# Varying a nanobody against a DUF2237 domain-containing protein

The surface this nanobody covers on its target, a DUF2237 domain-containing protein, centres on a short, largely nonpolar stretch linking two helices. A third helix borders it on one side and a loop on another.

Target sequence: MISFEHSNQSTPASKSPVGQPDRNVLGGTLAPCSLDPLTGFFRDGCCRSGPDDVGVHTVCAVMTKDFLIFTVAVGNDLVTPHPEWGFAGLVAGDHWCLCAARWLEAAQAGSAPPVILEATHERSLDVIPLALLKQNAFKQA

Starting nanobody: QVQLQESGGGLVQAGGSLRLSCAASGSSISKYFAGWYRQAPGKQREFVAISYRERTVYAGSVKGRFTISRDNAKNTVYLQMNSLEPEDTAVYYCNVETGRVEYWGQGTQVTVSA

Folding the sequences together gives this model.
């Protein structure tokens, strides 16, 4: 059967990858990214991925004004609210599970947002080298 | 295990060209990320160019002047650097990644004089 469901799911309960531990890019257990805003392909706060996640929403990033402006300009509008999808729009400081290719696009332009490595899923390494992620690691006090 | 050996660095006048080579031994690198990074004194290391599968990605400051390429038969990655500027002065490092494991070369100095 061919599924016509789009990648933007508000309640993806039946497709959760429960039962196998998810690892971060450092080889540890995947930490939560954000519960407010509620993020993740499965909308469970974690940057987990599954077979249907064609966007590879695995990079836990800290939103910056520079990135949000950049990514809107190249067709990824993360600012405009879409209440019909439960999306309030993002502001600087929000943590969000970004599409790996969108993060890499920003890095090429010098606009990549900081990354929380412990909350970034190892599948990101299919798209982005670890050295580049580390170069952009979010630094907490 | 992969060992990386860089060569091709040196002193060059502004506007000149250099070609860096990164020869890999131990295992084939054809399927892995390979790239070049650089670090100027007092600055953070920054990416320069990345090659993976059929894709190449360049830092904006070098796009159009630098070209990354591979010769899989020689298990080698190259960085052709044209129109060099004094701001390109740095130690250049080759990087290869196999999954989560990073391999780095020793670095090669590039110095661009005015």
């Amino acid at each position: 059967m061919i599924s016509f469901e789009h990648s933007n799911q508000s309640t993806p309960a039946s497709k959760s990858p429960v039962g196998q531990p998810d690892r971060n890019v450092l080889g540890g257990t995947l930490a939560p990214c954000s519960l407010d805003p509620l993020t993740g392909f499965f909308r469970d706060g974690c940057c987990r991925s599954g077979p249907d996640d064609v966007g590879v929403h695995t990079v836990c990033a800290v939103m910056t004004k520079d990135f949000l402006i950049f990514t809107v300009a190249v067709g990824n509008d993360l600012v405009t609210p879409h209440p019909e999808w439960g999306f309030a729009g993002l502001v600087a400081g929000d943590h969000w599970c970004l599409c790996a290719a969108r993060w890499l696009e920003a890095a090429q332009a010098g606009s990549a947002p900081p990354v929380i490595l412990e909350a970034t899923h190892e599948r990101s390494l299919d798209v982005i080298p670890l050295a580049l992620l580390k170069q952009n690691a979010f630094k907490q006090a | 295990q992969v060992q990386l050996q860089e060569s091709g660095g040196g002193l060059v006048q502004a506007g000149g060209s250099l070609r860096l080579s990164c020869a890999a031994s131990g295992s084939s690198i054809s399927k892995y990320f390979a790239g070049w990074y650089r670090q100027a004194p007092g600055k953070q290391r920054e990416f320069v160019a990345i090659s993976y599968r059929e894709r190449t990605v360049y830092a904006g400051s070098v796009k159009g002047r630098f070209t990354i390429s591979r010769d899989n038969a020689k298990n080698t990655v190259y960085l052709q650097m044209n129109s060099l500027e004094p701001e390109d002065t740095a130690v250049y490092y080759c990087n290869v990644e196999t999954g989560r494991v990073e391999y780095w070369g020793q670095g090669t100095q590039v110095t661009v004089s005015a």

Residues are numbered sequentially along each chain, without an antibody numbering scheme. All structures and changes in binding described here come from computation, and none has been measured.

At the start, nanobody F33 in CDR1 and I50 in CDR2 rest on the target's central stretch, L125 to P129. From CDR3, E97 hydrogen-bonds to the backbone of target L130 and A131, while R100 and E102 form salt bridges with target E122 and K134. Each trial mutates the running best and is compared with it.

## Trial 1: V57→I + V101→T

With V57→I + V101→T, predicted binding is much stronger, and both mutations enter the running best. In CDR2, isoleucine lies against target L104 and Q108 as valine did, and its extra carbon may fill that space better. Position 101 in CDR3 makes no lasting contact with either side chain. This trial alone cannot divide the credit.

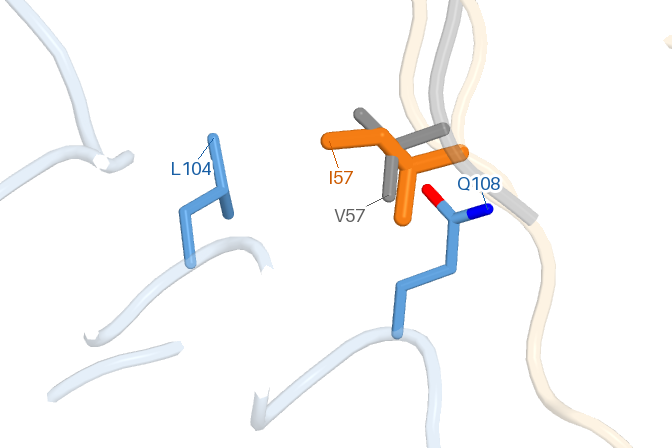
V57→I beside target L104 and Q108, with the old side chain gray, the new one orange and target residues blue. In every panel, a dashed line is a polar contact in that particular model; a bond that most other predictions lack is treated as absent in the text.

## Trial 2: F33→L + I57→Q

F33→L + I57→Q makes predicted binding much weaker. The CDR1 phenylalanine covered target V127, I128 and P129, and I57 met L104 and Q108, but the variant has no reliable placement on the target. Losing a flat ring or making a nonpolar contact polar could each be responsible.

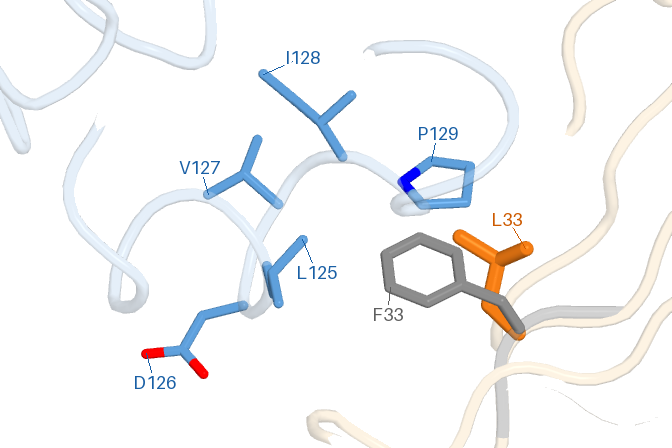
F33→L laid onto the earlier design's pose, near target L125 to P129.

## Trial 3: F33→L

On its own, F33→L also gives much weaker predicted binding. Again the complex cannot be modelled with confidence, so this mutation is enough to account for the previous result, leaving the effect of Q57 unknown. Leucine is hydrophobic, but its branched shape may be a poor substitute for a ring against target V127 to P129.

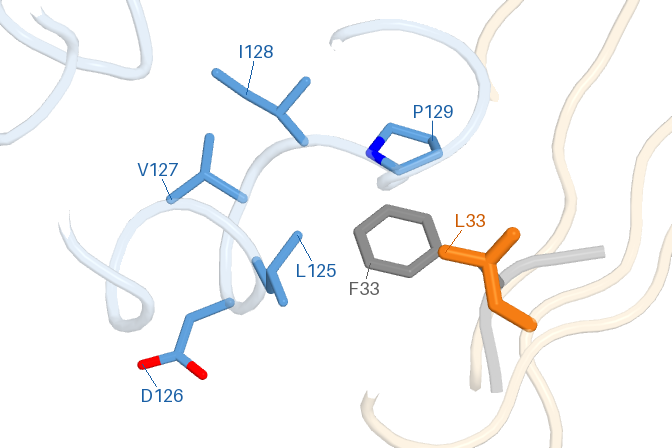
F33→L beside target L125 to P129.

## Trial 4: F33→H

Predicted binding is stronger with F33→H, which joins the running best. Histidine keeps a flat ring, smaller and more polar, yet holds no steady contact where phenylalanine touched target V127 to P129. Elsewhere, nanobody R45 gains packing against target Q135, and R100 trades packing on V25 for hydrogen bonds to the backbone of N24 and V25. The benefit may be indirect, since the contacts at position 33 do not explain it.

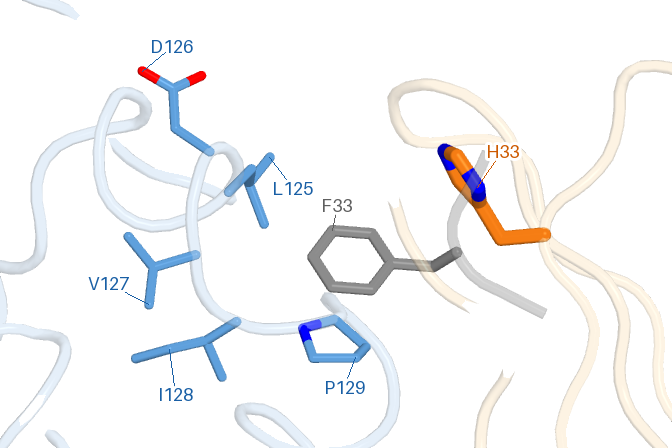
F33→H next to target L125 to P129.

## Trial 5: Y58→T

Y58→T leaves predicted binding about the same and is not kept. In CDR2, a backbone hydrogen bond to target Q108 dwindles to a faint touch. Nanobody H33 gains a bond to the L125 backbone and packing on V127 and P129, while R100 loses its bonds to N24 and V25. These shifts may offset one another, and the tyrosine ring seems dispensable.

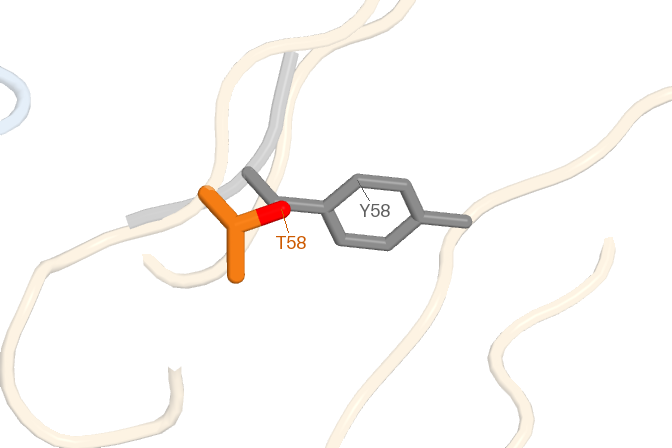
Y58→T, with no target residue close enough to draw.

## Trial 6: E97→L

After E97→L, predicted binding is far weaker, and no dependable pose emerges. The glutamate lay against target P129 and L130 and hydrogen-bonded to the backbone of L130 and A131. Those two residues begin a helix, where free backbone NH groups typically welcome a carboxylate. Leucine cannot accept such bonds, which probably explains the loss.

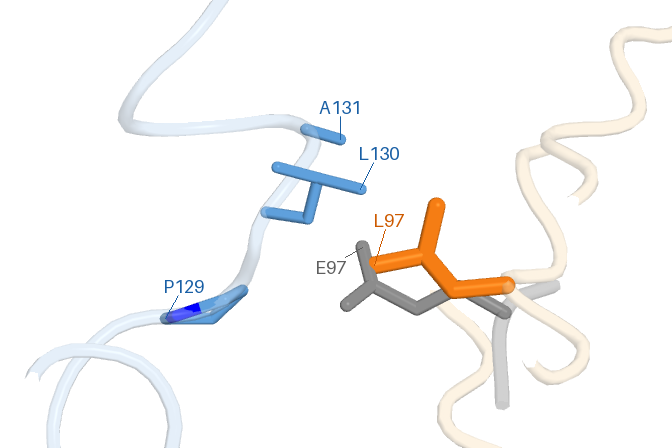
E97→L laid onto the earlier design's pose, by target P129, L130 and A131.

## Trial 7: A59→M + G99→R

The pair A59→M + G99→R weakens predicted binding. Methionine in CDR2 only grazes target Q108, as alanine did. In CDR3, glycine brushed L130, and arginine reaches E122 and L125 as well, but just as faintly. The added bulk earns no firm contact, and losing glycine may strain the loop, though neither mutation is tested alone.

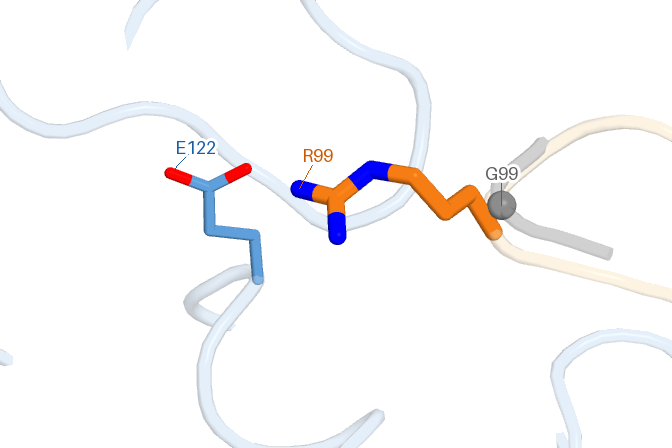
G99→R near target E122.

## Trial 8: Y52→T + T101→V

Y52→T + T101→V yields stronger predicted binding and becomes the running best. The CDR2 tyrosine hydrogen-bonded to the backbone of target L125 and spread over L125, V127, I128 and P129, whereas threonine touches only P129. Nanobody H33 now takes up the L125 bond and also meets P129, and R100 regains packing on V25. Contacts from framework R45 to target Q135, and from F47 and G60 to Q108, are lost.

A smaller residue at 52 may give histidine room to settle. However, position 101 returns to valine at the same time, still without steady contact, and its contribution is not isolated.

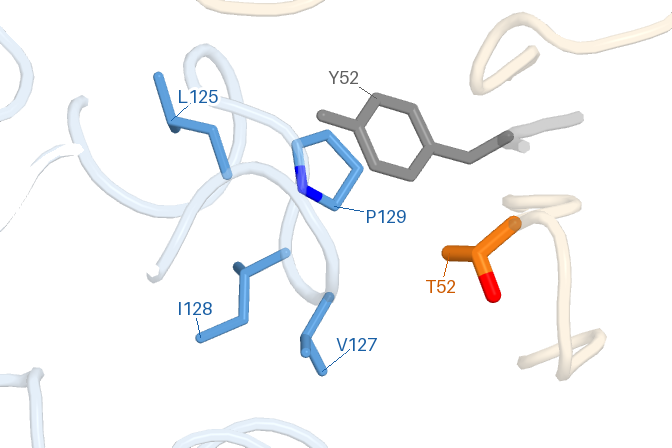
Y52→T beside target L125, V127, I128 and P129.

## Trial 9: T56→I + Y58→G

Predicted binding is weaker for T56→I + Y58→G. Both CDR2 positions only skimmed target Q108; glycine still does, while isoleucine makes no steady contact. Nanobody R100 shifts its packing from target L125 to L130. Glycine might loosen the strand, but these small contact changes offer no clear explanation.

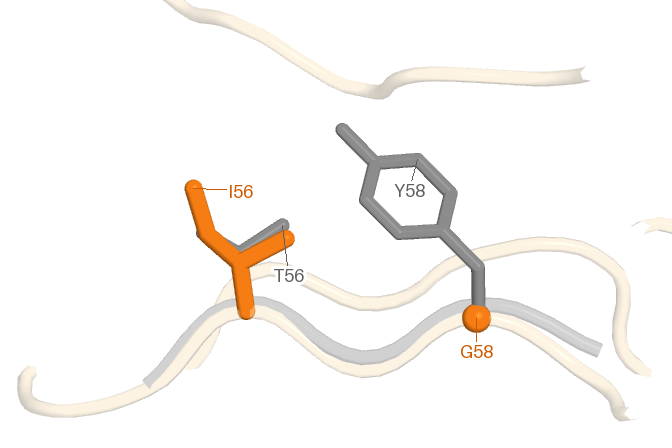
T56→I and Y58→G, with no target residue near enough to show.

## Trial 10: I57→F + R100→K

I57→F + R100→K sharply weakens predicted binding, leaving the nanobody without a trustworthy pose. Arginine lay along target V25, L26, G27 and L125 while pairing with E122. Lysine retains the charge but lacks the broad, flat guanidinium group. Phenylalanine may also be too bulky beside target L104 and Q108, so either mutation could be the cause.

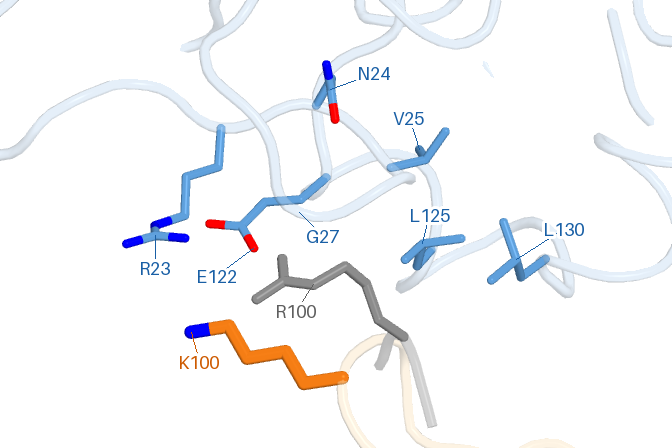
R100→K among target R23, N24, V25, G27, E122, L125 and L130.

## Trial 11: H33→S + I57→Q

With H33→S + I57→Q, predicted binding is much weaker and the placement is uncertain. Serine is probably too short to reproduce histidine's bond to the target L125 backbone and its contact with P129. Glutamine, meanwhile, offers a polar amide where isoleucine met L104 and Q108. Their effects cannot be separated.

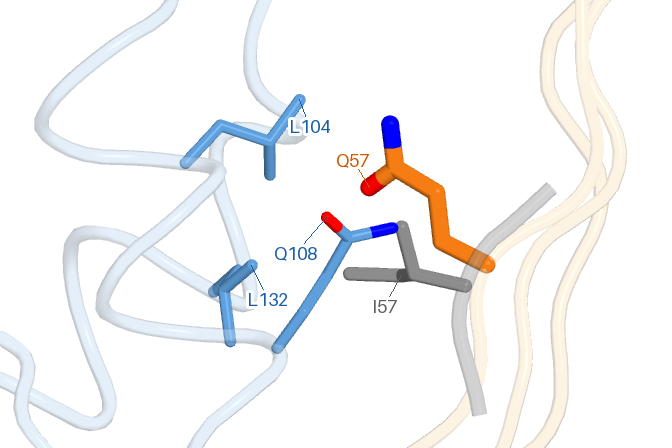
I57→Q near target L104, Q108 and L132.

## Trial 12: R53→N

R53→N results in weaker predicted binding. The CDR2 arginine hydrogen-bonded to the backbone of target D126, and the shorter asparagine holds no steady contact. Nanobody R100 also ends up close to the like-charged target R23. Reach probably matters at 53, and a positive charge may suit the neighbourhood of an aspartate.

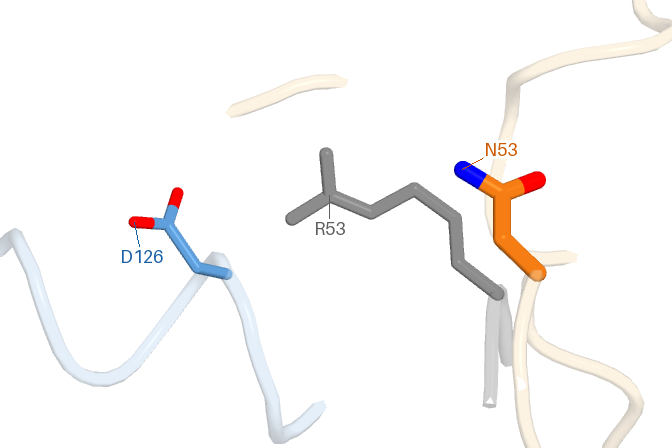
R53→N beside target D126.

## Trial 13: I50→V + E97→W

Predicted binding is far weaker with I50→V + E97→W, and no convincing complex forms in the model. Valine shortens a CDR2 side chain that rested on target P129 and L132. Tryptophan removes the carboxylate that bonded to the L130 and A131 backbone. Trial 6 makes position 97 the likelier cause, though V50 may contribute.

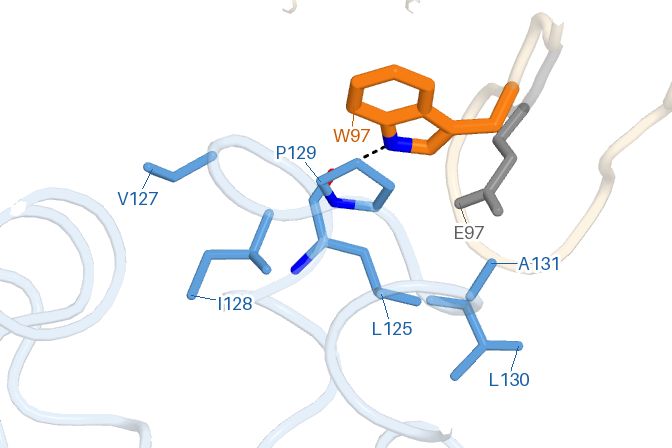
E97→W near target L125 and V127 to A131.

## Trial 14: Y58→R

Y58→R makes no appreciable difference to predicted binding, so tyrosine stays. Both residues have only marginal contact with target Q108. Together with the threonine result, this suggests that position 58 tolerates quite different side chains because it contributes little to the interface.

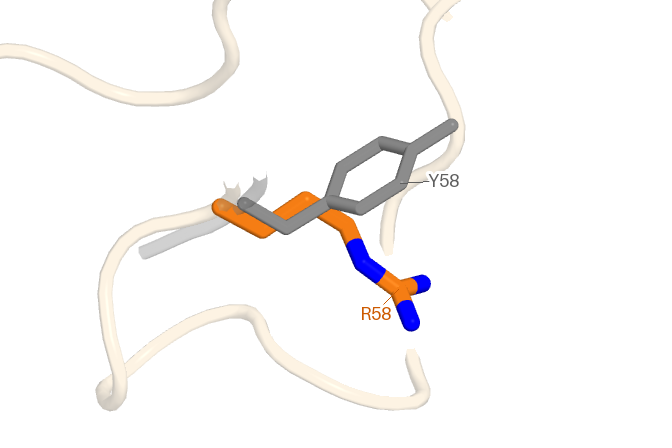
Y58→R, with no target residue within drawing range.

## Trial 15: H33→W

For H33→W, predicted binding is much weaker. Tryptophan spreads across target D126 to P129 but gives up histidine's bond to the L125 backbone. Nanobody F47 and G60 regain contact with Q108, R100 moves from L125 to L130, and E102 loses its packing on L130. The double ring may be large enough to push the interface out of register, so touching more residues need not help.

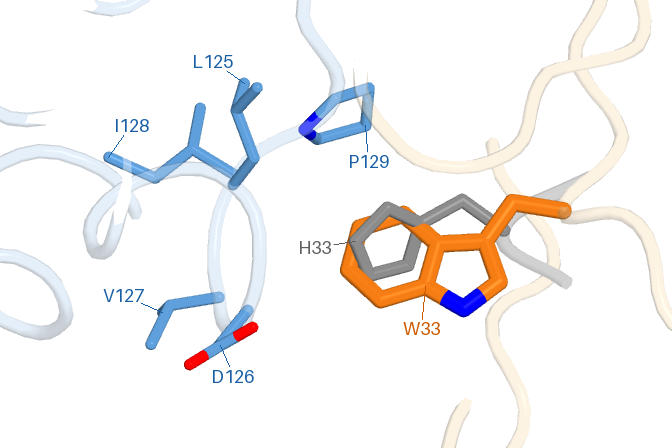
H33→W against target L125 to P129.

## Trial 16: E102→F

E102→F leaves predicted binding far weaker. Phenylalanine preserves this CDR3 position's packing on target L130 but cannot form the salt bridge with K134. Nanobody R100 also loses contact with L125. The charge pair appears to supply something that a nonpolar contact cannot replace.

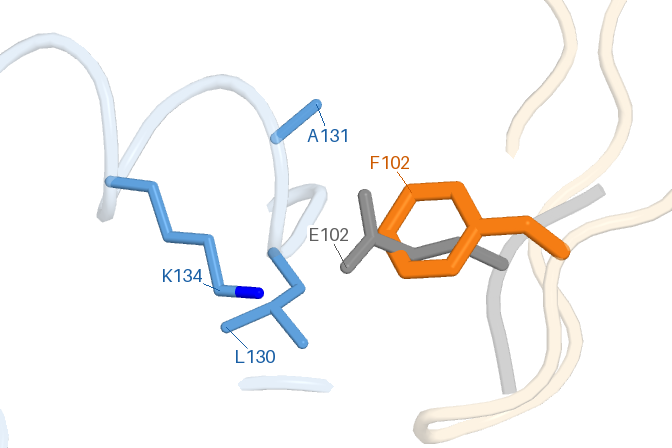
E102→F beside target L130, A131 and K134.

## Trial 17: T52→L + E97→D

Combining T52→L + E97→D gives weaker predicted binding. Leucine touches target P129 just as threonine did. Aspartate keeps the bonds to the L130 and A131 backbone but, being one carbon shorter, loses the packing on P129 and L130. Nanobody E102 adds packing on K134, while R100 leaves L125. The retained carboxylate may explain why the loss is milder than in the other trials at 97, although the share due to L52 is unknown.

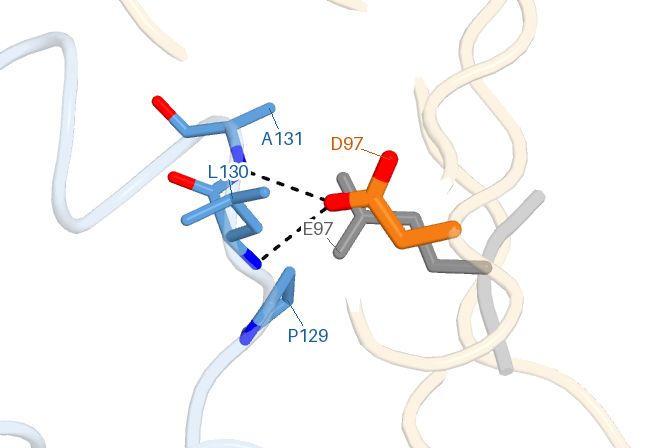
E97→D by target P129, L130 and A131.

## Trial 18: Y58→L + R100→V

Predicted binding becomes much weaker with Y58→L + R100→V, and the pose is unreliable. Valine can neither pair with target E122 nor match arginine's reach across V25 to G27 and L125. Since Y58 scarcely met Q108 and tolerated two single substitutions, losing the arginine is the more plausible cause.

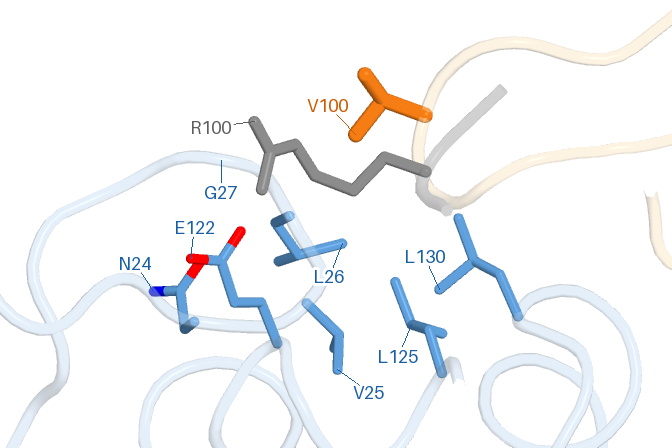
R100→V among target N24 to G27, E122, L125 and L130.

## The resulting design

The overall best is the design from trial 8, which differs from the start by F33→H + Y52→T + V57→I. Its predicted binding is much stronger than the starting nanobody's, and its interface is modelled with confidence.

Final sequence: QVQLQESGGGLVQAGGSLRLSCAASGSSISKYHAGWYRQAPGKQREFVAISTRERTIYAGSVKGRFTISRDNAKNTVYLQMNSLEPEDTAVYYCNVETGRVEYWGQGTQVTVSA

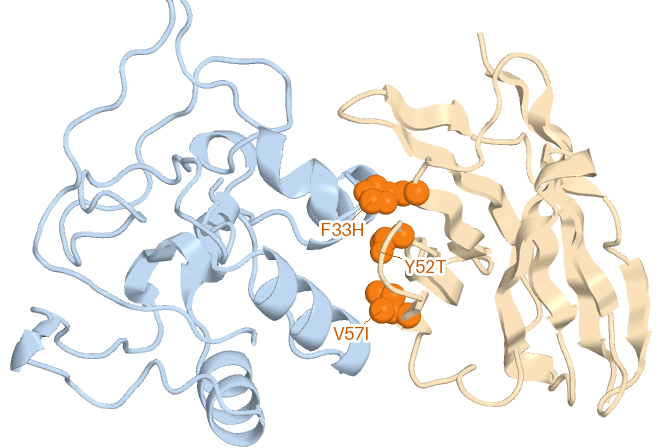
The whole final complex, with the target pale blue, the nanobody pale orange and side chains that differ from the start as orange spheres.

## What this target wants from a binder

The predictions favor three charged residues in CDR3: E97 to bond with the backbone of target L130 and A131, R100 to pair with E122 and lie along V25 to G27, and E102 to pair with K134. The case for R100 is less direct, as it was only replaced alongside other mutations.

Over target L125 to P129, they favor a modest, flat ring at nanobody position 33, with histidine the best tried. It works well beside a small threonine at 52 and an arginine at 53 that reaches the D126 backbone. Isoleucine at 57 appears to suit target L104 and Q108. Nonpolar contacts from nanobody I50 and framework Y37, F47 and W104 cover P129, A131 and L132, though their individual importance is untested. Position 58 accepts threonine or arginine with little change.

The predictions argue against leucine or tryptophan at 33, nonpolar replacements for either glutamate, and trading R53 for a shorter, neutral side chain.